# Design review: a nanobody against a bacterial acylphosphatase

Target, acylphosphatase (possibly one domain of a longer protein): MNEDIYAVNLYVSGRVQGVGFRFYTVRVAKRFGITGWVRNLYDGRVEIYAEGRKPNVQGFIEEIKVGPPSAHVSNVVEHWKKIPKHHFGDFSITF
Starting binder, a 113-residue nanobody: QVQLQESGGGLVQPGGSLRLSCAASGTSFSGRHAGWYRQAPGKERELVASISSVDIIFYAESVEGRFTISRDNVKNTLYLQMNSLKPEDTAMYYCRDRLSNSWGQGTQVTVSS

Structure prediction before any mutation:
């Protein structure tokens, strides 16, 4: 089970843009060995795609739910799937 | 119940240094989101520095390069090293545990000649 690779799409709502959220996400992802990307959405949300072992993805999500100190996270929608391997080699900000 | 107690404040000349400490009981700073805030008279409480559960650190722009946040998991203590102090750093400094939204009683820092 814990050797499986999972992916999650996260949609983060609240006061989450212009507060360093994307930079925070990159740093957290690197600490948990998460690959994928993060971007701002036009509607004010932050979207994250994250890949890794399930416990690491879960720990990453817990940090995302807190967010950087200037943020206020009101909701996080999670769409999980199992994947055969990492699709990305690093974690980056995208547009 | 989380209880936080700040210490290390005092009167210091411009350019001087102080080290603030925050002792915690009822929780551990290890793996927690914690930080330092300050409030000058007549102003809103503002973030000074924070440290995440995985040691990601943020500083207010006004203190970056001068202040350093850290924690000692053995002593269960959060620290703020304040160097190159300026009169505008004068405030009551508070320790916070973000998840429990617990605050200490504060320690006064006064920077004047």
């Amino acid at each position: 089970m814990n050797e499986d690779i999972y992916a999650v799409n996260l949609y983060v709502s609240g006061r989450v843009q212009g507060v360093g959220f994307r930079f925070y996400t990159v740093r957290v992802a690197k600490r948990f060995g998460i690959t994928g990307w993060v971007r701002n959405l036009y509607d004010g949300r932050v979207e994250i795609y994250a890949e890794g072992r399930k416990p690491n993805v879960q720990g990453f999500i817990e940090e995302i739910k807190v967010g950087p100190p200037s943020a206020h996270v009101s909701n996080v929608v999670e769409h999980w799937k199992k994947i055969p391997k990492h699709h990305f080699g690093d974690f980056s900000i995208t547009f | 119940q989380v209880q936080l107690q700040e210490s290390g404040g005092g009167l210091v000349q411009p350019g001087g240094s102080l080290r603030l400490s925050c002792a915690a009981s009822g929780t551990s700073f290890s793996g927690r989101h914690a930080g330092w805030y300050r409030q000058a008279p007549g102003k809103e409480r503002e973030l000074v520095a924070s440290i995440s559960s995985v040691d990601i650190i943020f500083y207010a722009e006004s203190v970056e390069g001068r202040f350093t946040i850290s924690r000692d998991n053995v002593k269960n203590t959060l620290y703020l090293q304040m160097n190159s102090l300026k009169p505008e750093d004068t405030a009551m400094y508070y320790c916070r545990d973000r998840l429990s939204n617990s605050w200490g009683q504060g320690t006064q820092v006064t920077v004047s000649s």

Acylphosphatases are small enzymes that hydrolyse acyl phosphates. The site considered here combines two helical stretches of the target, Phe23 to Arg31 and Glu63 to Val66, with two loops, Val19-Gly20 and Gly67 to Ala71. It offers an aromatic patch, several arginines, a glutamate and a proline-rich loop.

Both the structures and the binding outcomes were computed from predicted interfaces; nothing here has been measured. Numbering runs sequentially along each chain and is not a standard antibody scheme. "The reference" is the best design so far. The starting binder had no reliably predicted pose, so its contacts could not be described.

## Round 1: His33, Ser53 and Ile56

The mutations were leucine in place of His33 in CDR1, and tyrosine in place of both Ser53 and Ile56 in CDR2. Together they were predicted to weaken binding to the target, and the starting binder remained the reference. The model still found no dependable pose, so the contacts offered no explanation. The set added bulk and removed a polar histidine, but no single change could be blamed.

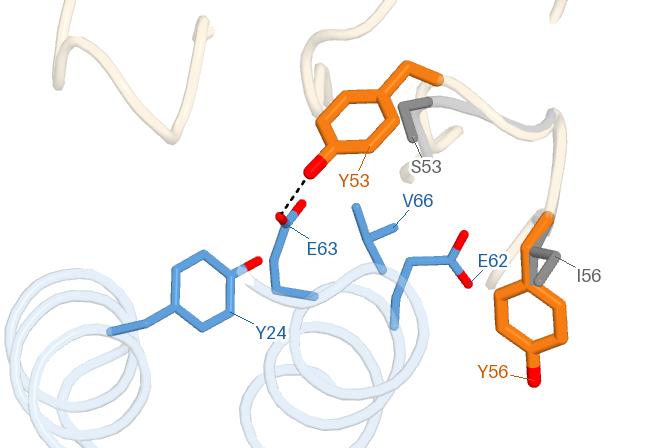
Tyr53 and Tyr56 (orange) over the old side chains (gray), near target residues Tyr24, Glu62, Glu63 and Val66 (blue), with the old binder laid onto the new pose. Dashes in these pictures mark polar contacts in a single prediction; the description keeps to bonds found in a majority of the models.

## Round 2: Ile56

Alanine in place of Ile56 was tested alone in CDR2. The binder was likely looser than the reference, by prediction, and the mutation was dropped. With no trustworthy pose before or after, the cause stayed open; alanine's smaller nonpolar surface may have mattered.

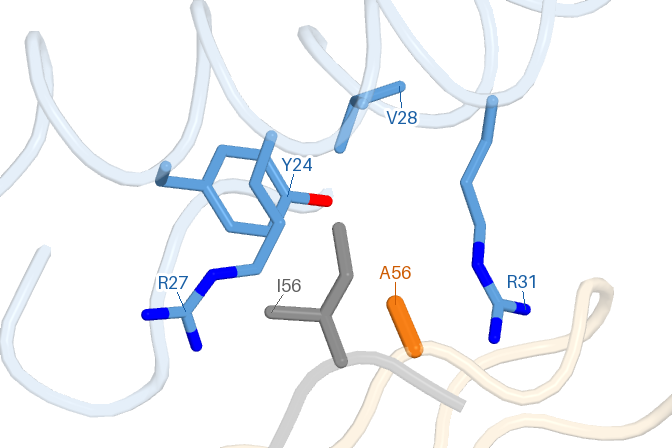
Alanine in place of Ile56, with target residues Tyr24, Val28, Arg27 and Arg31.

## Round 3: Ser53, Asp55 and Phe58

Three CDR2 mutations came together: alanine in place of Ser53, glycine in place of Asp55 and tryptophan in place of Phe58. Judged against the reference, their joint effect on predicted binding was a reduction, so none was kept. The pose remained unsettled. The set stripped polar groups from two positions and enlarged an aromatic at the third, and the contributions could not be separated.

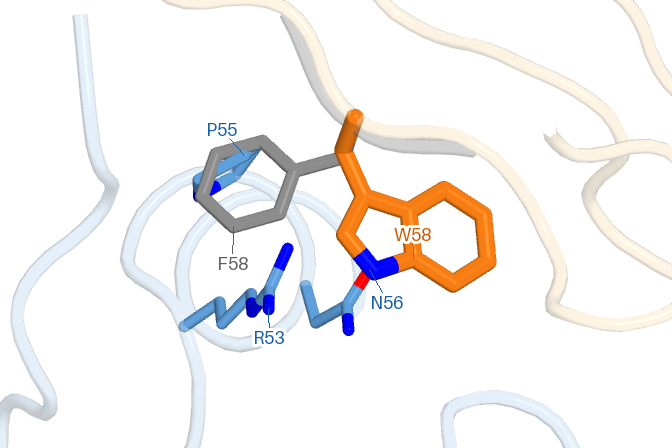
Tryptophan in place of Phe58, near target residues Arg53, Pro55 and Asn56, with the old binder laid onto the new pose.

## Round 4: Ser50, Phe58 and Leu99

Glycine replaced Ser50 and serine replaced Phe58 in CDR2, while methionine replaced Leu99 in CDR3. With all three in place, the binder was predicted to hold on to the target far more tightly than the reference did, and it became the new reference. A describable interface now appeared. Ser58 packed against the target's Pro69 and hydrogen-bonded to Ser70, Gly50 came only marginally near Pro69, and Met99 made no lasting contact. A small polar residue probably suited the loop at position 58 better than a large aromatic, though the three mutations were never separated.

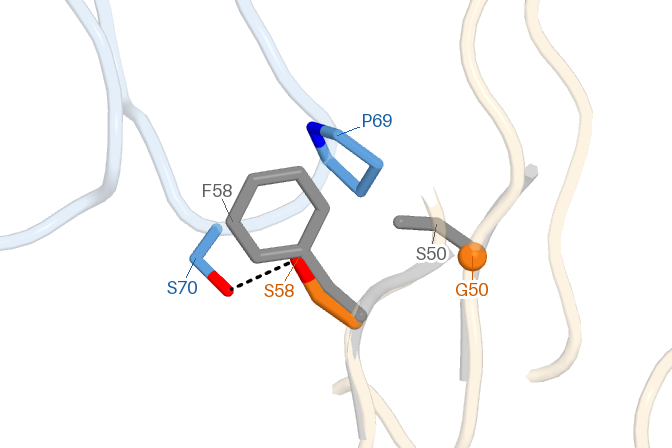
Serine in place of Phe58 and glycine in place of Ser50, beside target residues Pro69 and Ser70, with the old binder laid onto the new pose.

## Round 5: Ile56

Glutamine was placed at Ile56, which in the reference packed on the target's Tyr24 and Arg27. According to the structural model, this single mutation increased binding, and it was carried forward. The Gln56 side chain kept its packing on Tyr24 and hydrogen-bonded to Arg27 and to the backbone of Gly20. Elsewhere, His33 gained a hydrogen bond to the backbone of Gly67, while Val54 lost its backbone hydrogen bond to Arg27. The likely gain was polarity: glutamine could satisfy hydrogen-bonding groups that isoleucine could not.

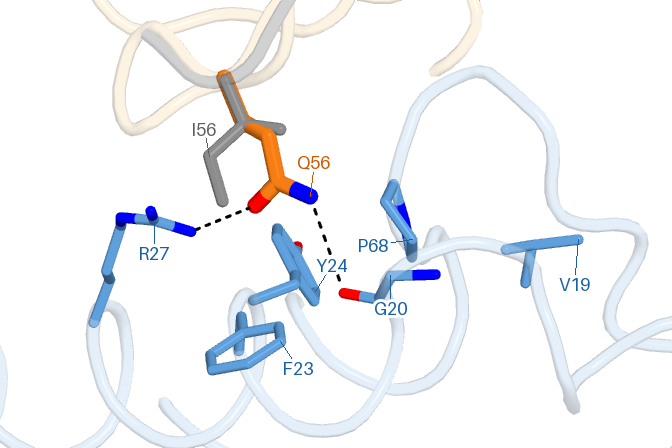
Glutamine in place of Ile56, among target residues Val19, Gly20, Phe23, Tyr24, Arg27 and Pro68.

## Round 6: Ser30, Gln56 and Met99

Alanine replaced Ser30, which had no steady contact with the target. Leucine replaced Gln56, with its bonds to Gly20 and Arg27 and its packing on Tyr24. Serine replaced Met99, which only grazed Val66. In terms of predicted binding, the trio was a step backward from the reference and was discarded. Leu56 packed on Phe23, Tyr24 and Arg27 but lost the hydrogen bonds. His33 also lost its bonds to Tyr24 and the Gly67 backbone, and Arg98 its packing on Val66. Nonpolar packing probably did not repay the lost polar contacts, although three mutations shared the result.

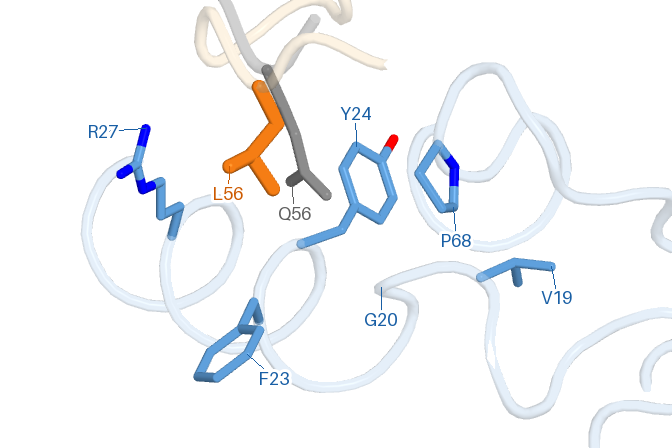
Leucine in place of Gln56, with target residues Val19, Gly20, Phe23, Tyr24, Arg27 and Pro68.

## Round 7: Arg32

Lysine replaced Arg32 in CDR1, a residue without steady target contact. The mutation was predicted to weaken binding, and Arg32 stayed. Lys32 did not touch the target either. However, His33 lost its bond to the Gly67 backbone and Arg98 its bond to the Pro68 backbone. The effect was therefore probably indirect; both residues are positively charged, so charge alone did not explain it.

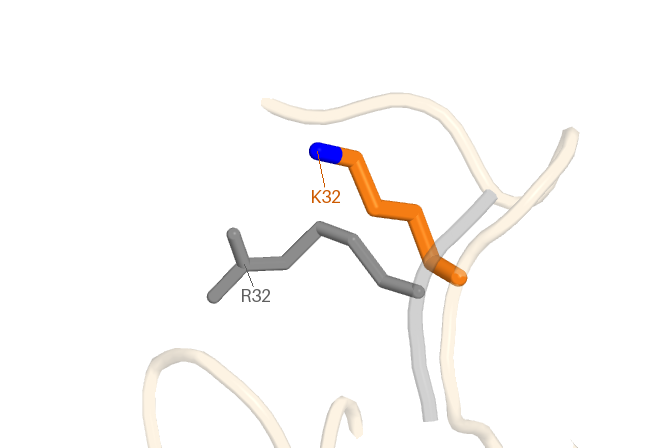
Lysine in place of Arg32, with no target residue close enough to be drawn.

## Round 8: Arg32 and Ser100

Lysine in place of Arg32 was tried again, now with threonine in place of Ser100 in CDR3. Neither original residue had steady contact with the target. The binder was likely tighter than the reference, by prediction, and both mutations were kept. Neither new side chain reached the target. Val54 regained its backbone hydrogen bond to Arg27 and Met99 packed on Val66, while His33 lost its bond to Gly67 and Gln56 its bond to Arg27. Since lysine alone had looked unfavorable, threonine, or its combination with lysine, appeared to matter, but this mixed exchange did not show how.

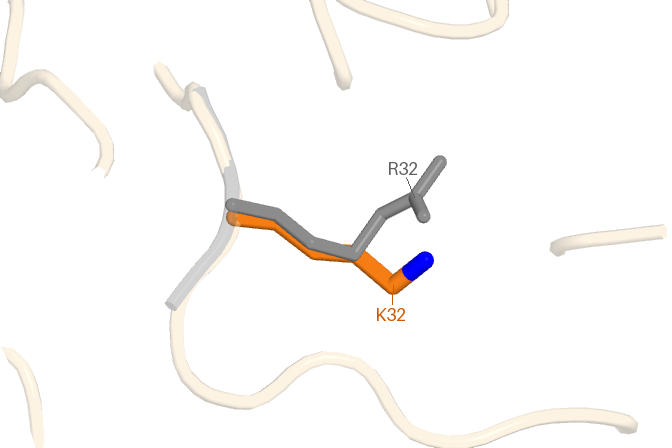
Lysine in place of Arg32, in the variant that also carries threonine at 100; no target residue is close enough to be drawn.

## Round 9: Ser30

Alanine in place of Ser30 was tested alone. Ser30 had no steady target contact. The effect on predicted binding, judged against the reference, was a reduction, so serine was retained. Ala30 made no steady contact either, and no other contact changed. The mutation removed a hydroxyl group, but the interface did not show why that should matter.

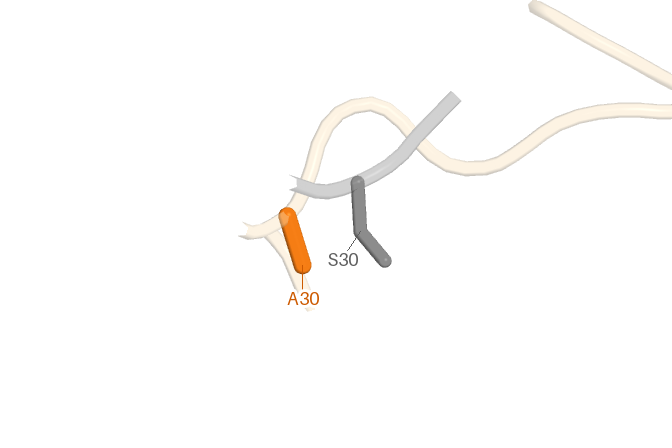
Alanine in place of Ser30, with no target residue close enough to be drawn.

## Round 10: Ser30 and Gln56

Alanine again replaced Ser30, this time with leucine in place of Gln56. Gln56 was packing on Tyr24 and hydrogen-bonding to the backbones of Gly20 and Tyr24. After both mutations, the binder was predicted to hold on far more loosely than the reference did, and neither was kept. Leu56 packed on Phe23, Tyr24 and Arg27 without the hydrogen bonds, and Met99 lost its packing on Val66. Alanine alone had cost less, so leucine probably added to the loss by removing polar contacts.

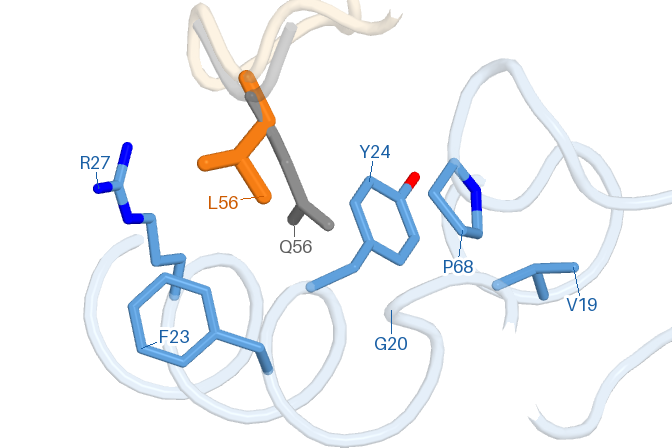
Leucine in place of Gln56, near target residues Val19, Gly20, Phe23, Tyr24, Arg27 and Pro68.

## Round 11: Ser58 and Arg98

Proline replaced Ser58, which packed on Pro69 and hydrogen-bonded to Ser70. Serine replaced Arg98 in CDR3, whose side chain bonded to the backbones of Val66, Gly67 and Pro68 and packed on Val66 and Pro69. According to the structural model, the pair greatly decreased binding, and the reference stood. No reliable pose remained. Serine is probably too short to replace arginine's broad set of contacts, but proline may have contributed too.

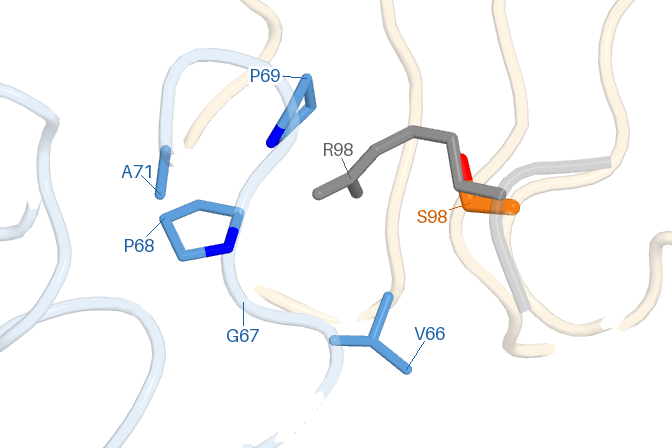
Serine in place of Arg98, beside target residues Val66, Gly67, Pro68, Pro69 and Ala71, with the variant laid onto the reference's pose.

## Round 12: Ile51 and Ser53

Leucine replaced Ile51, which made slight contact with Pro69. Glutamate replaced Ser53, whose backbone bonded to Arg31 and whose side chain bonded to the target's Glu63. In terms of predicted binding, the pair was a large step backward, and it was rejected. The predicted interface was lost. A second negative charge near Glu63 was a plausible cause, though leucine could not be excluded.

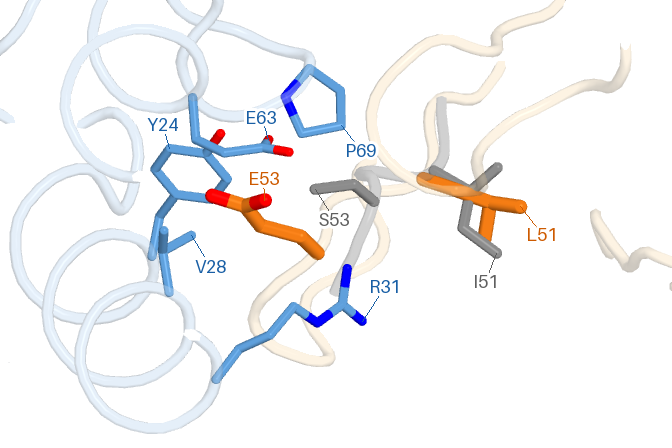
Glutamate in place of Ser53 and leucine in place of Ile51, with target residues Tyr24, Val28, Arg31, Glu63 and Pro69.

## Round 13: Ser53 and Ser58

Threonine replaced Ser53, with its links to Arg31 and Glu63, and glutamine replaced Ser58, with its contacts to Pro69 and Ser70. Together they were predicted to weaken binding, and both serines stayed. Thr53 kept the backbone bond to Arg31 and added a side-chain bond to it, but only packed on Glu63. Gln58 kept the Ser58 contacts and added bonds to the backbones of Val19 and Ser70. Gln56 lost its bond to the Tyr24 backbone. The additions perhaps failed to offset the lost hydrogen bonds to Glu63 and Tyr24.

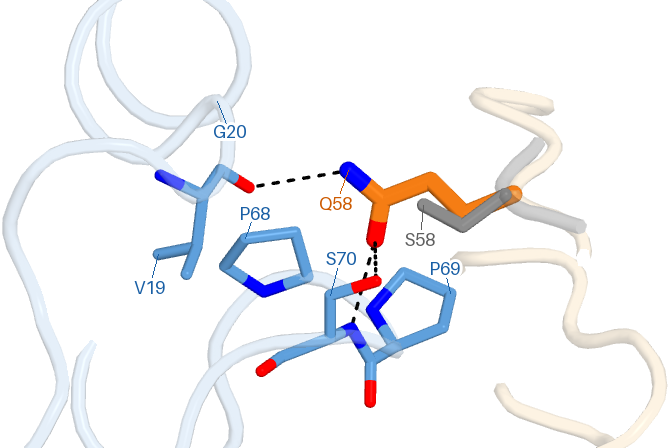
Glutamine in place of Ser58, near target residues Val19, Gly20, Pro68, Pro69 and Ser70.

## Round 14: Gly50 and Arg98

Leucine replaced Gly50, which lay at the edge of contact with Pro69, and aspartate replaced Arg98, with its backbone bonds and packing along Val66 to Pro69. The binder was likely far looser than the reference, by prediction, and the pair was set aside. No dependable pose survived. Aspartate is shorter and reverses the charge, a probable problem, but leucine's added bulk was confounded with it.

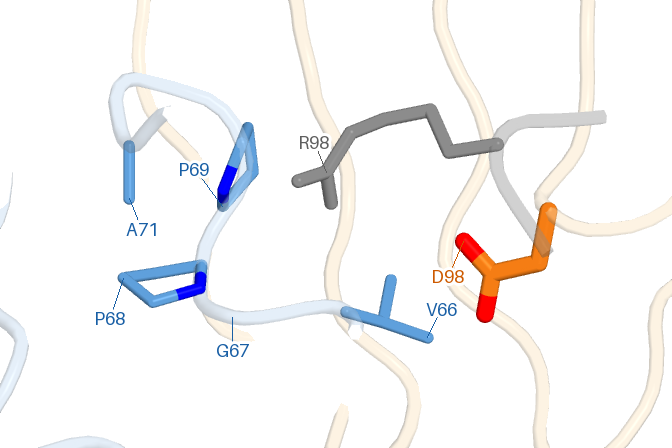
Aspartate in place of Arg98, with target residues Val66, Gly67, Pro68, Pro69 and Ala71 and the variant laid onto the reference's pose.

## Round 15: Ser52, Ser53 and Val54

Glycine replaced Ser52, which packed on Tyr24 and Pro69. Arginine replaced Ser53, bound to Arg31 and Glu63. Asparagine replaced Val54, which packed on Tyr24, Arg27 and Val28 and made a backbone bond to Arg27. The effect on predicted binding, judged against the reference, was a large reduction, and all three were dropped. The pose could no longer be trusted. Changing three contacting neighbors at once probably disrupted the local fit, without showing which change mattered most.

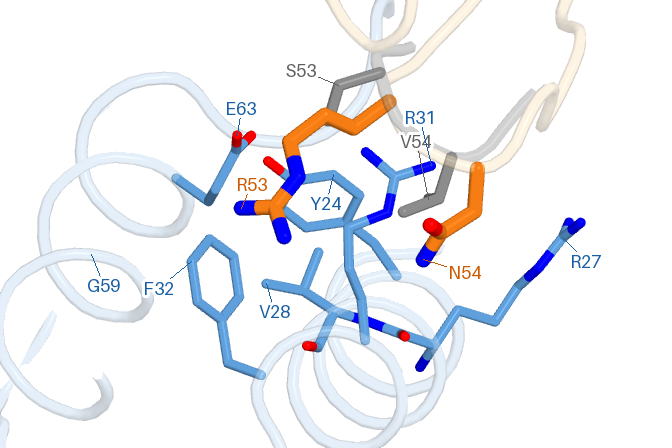
Asparagine in place of Val54 and arginine in place of Ser53, near target residues Tyr24, Arg27, Val28, Arg31, Phe32, Gly59 and Glu63.

## Round 16: Ser52

Isoleucine alone replaced Ser52, which packed on Tyr24 and Pro69. After this mutation, the binder was predicted to hold on far more loosely than the reference did, so Ser52 was kept. The modelled interface disappeared. Here the loss belonged to one substitution, and isoleucine's greater bulk was the likely reason.

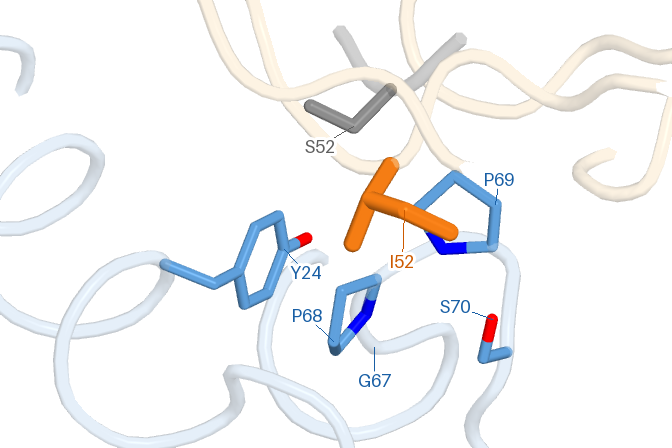
Isoleucine in place of Ser52, beside target residues Tyr24, Gly67, Pro68, Pro69 and Ser70.

## Round 17: Gly50 and Ser58

Asparagine replaced Gly50, near Pro69, and arginine replaced Ser58, in contact with Pro69 and Ser70. According to the structural model, the pair greatly decreased binding, and it was not adopted. No confident placement remained. Both new side chains are larger, so crowding near the loop was plausible, with the blame undivided.

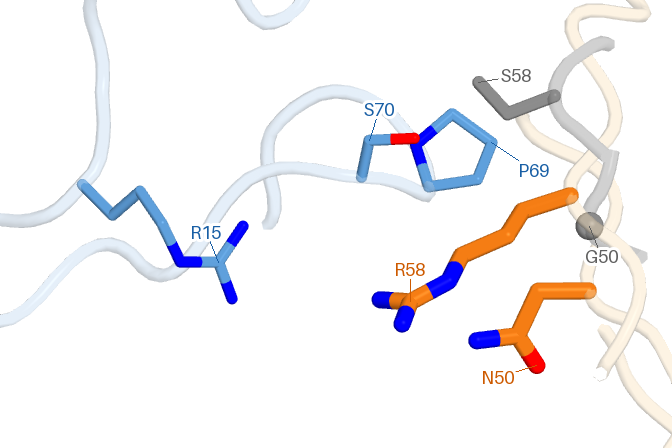
Arginine in place of Ser58 and asparagine in place of Gly50, with target residues Arg15, Pro69 and Ser70.

## Round 18: Ile51, Ser52 and Asp55

Leucine replaced Ile51, histidine replaced Ser52 and glutamate replaced Asp55. Ser52 packed on Tyr24 and Pro69; Ile51 and Asp55 made only marginal contact, with Pro69 and Arg27 respectively. In terms of predicted binding, the trio was a large step backward, and the reference was unchanged. The pose was lost again. Histidine's size at 52 was a likely contributor, given the isoleucine result, but the other two were not cleared.

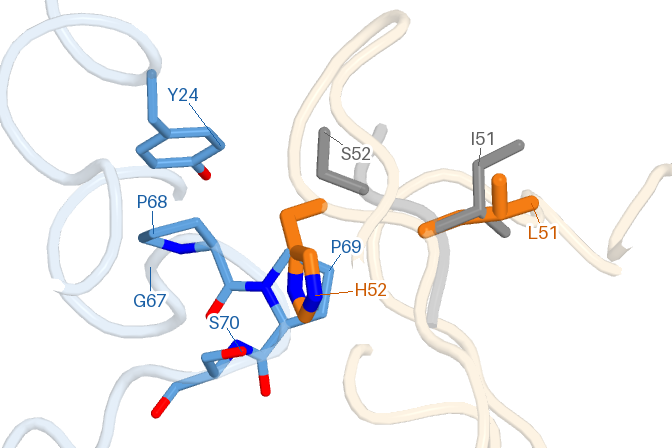
Histidine in place of Ser52 and leucine in place of Ile51, near target residues Tyr24, Gly67, Pro68, Pro69 and Ser70.

## Round 19: Gly31

Leucine replaced Gly31 in CDR1, which had no steady target contact. The mutation was predicted to strengthen binding, and it was carried forward. Leu31 did not touch the target, and Met99 lost its packing on Val66. The contacts therefore did not explain the gain; an indirect effect within the binder was possible.

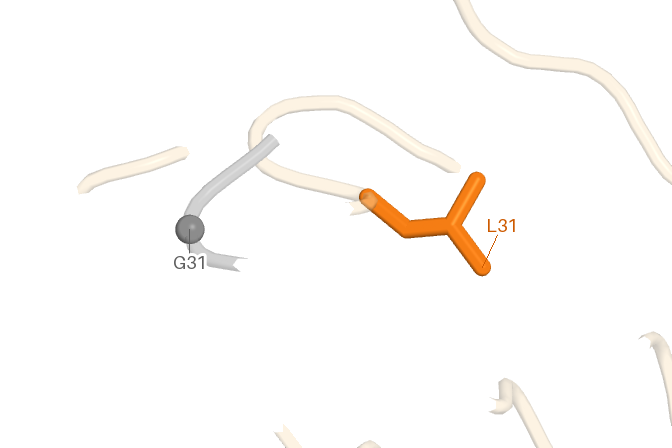
Leucine in place of Gly31, with the old binder laid onto the new pose and no target residue close enough to be drawn.

## The overall best design

The round 19 design was the overall best, predicted to bind far better than the start and with a confident modelled interface. It carried Leu31, Lys32, Gly50, Gln56, Ser58, Met99 and Thr100.

Final binder: QVQLQESGGGLVQPGGSLRLSCAASGTSFSLKHAGWYRQAPGKERELVAGISSVDQISYAESVEGRFTISRDNVKNTLYLQMNSLKPEDTAMYYCRDRMTNSWGQGTQVTVSS

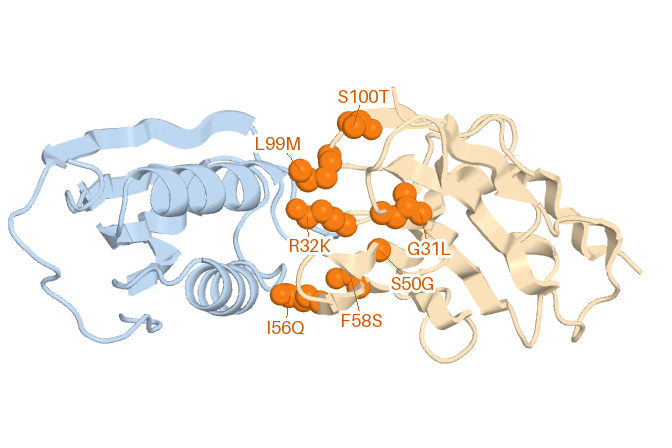
The whole final complex, with the target in pale blue, the binder in pale orange and the side chains that differ from the start as orange spheres.

## What this target wants from a binder

The predictions favor a compact, polar CDR2 set against Tyr24 and the Pro69-Ser70 loop, anchored by a long, positively charged residue from CDR3.

Position 52 favors a small serine: isoleucine alone was predicted to be very costly, and the groups containing glycine or histidine also fared badly. Position 53 favors serine, which reaches Glu63 while its backbone meets Arg31. Every replacement there accompanied a predicted loss, but always with other mutations. Position 56 favors glutamine, polar enough to bond around Gly20 and still pack on Tyr24; leucine packed well yet looked worse. Position 58 appears to favor serine against Pro69 and Ser70, and even glutamine's extra contacts did not bring a predicted gain in its pair.

Arg98 spans Val66 to Pro69, and exchanging it for serine or aspartate coincided with large predicted losses, each time alongside another mutation. Val54 supplies nonpolar packing on Tyr24, Arg27 and Val28, and His33 meets Tyr24, Glu63 and Val66; both were changed only within groups, so keeping them is a cautious choice. Glycine at 50 is likewise reasonable, since larger residues there appeared only in losing pairs.

The main things to avoid are bulk at 52 and trading the polar contacts at 56 for purely nonpolar packing. Positions 30, 31, 32 and 100 also deserve attention: they shifted the predictions without steady target contact, so contacts alone are an incomplete guide.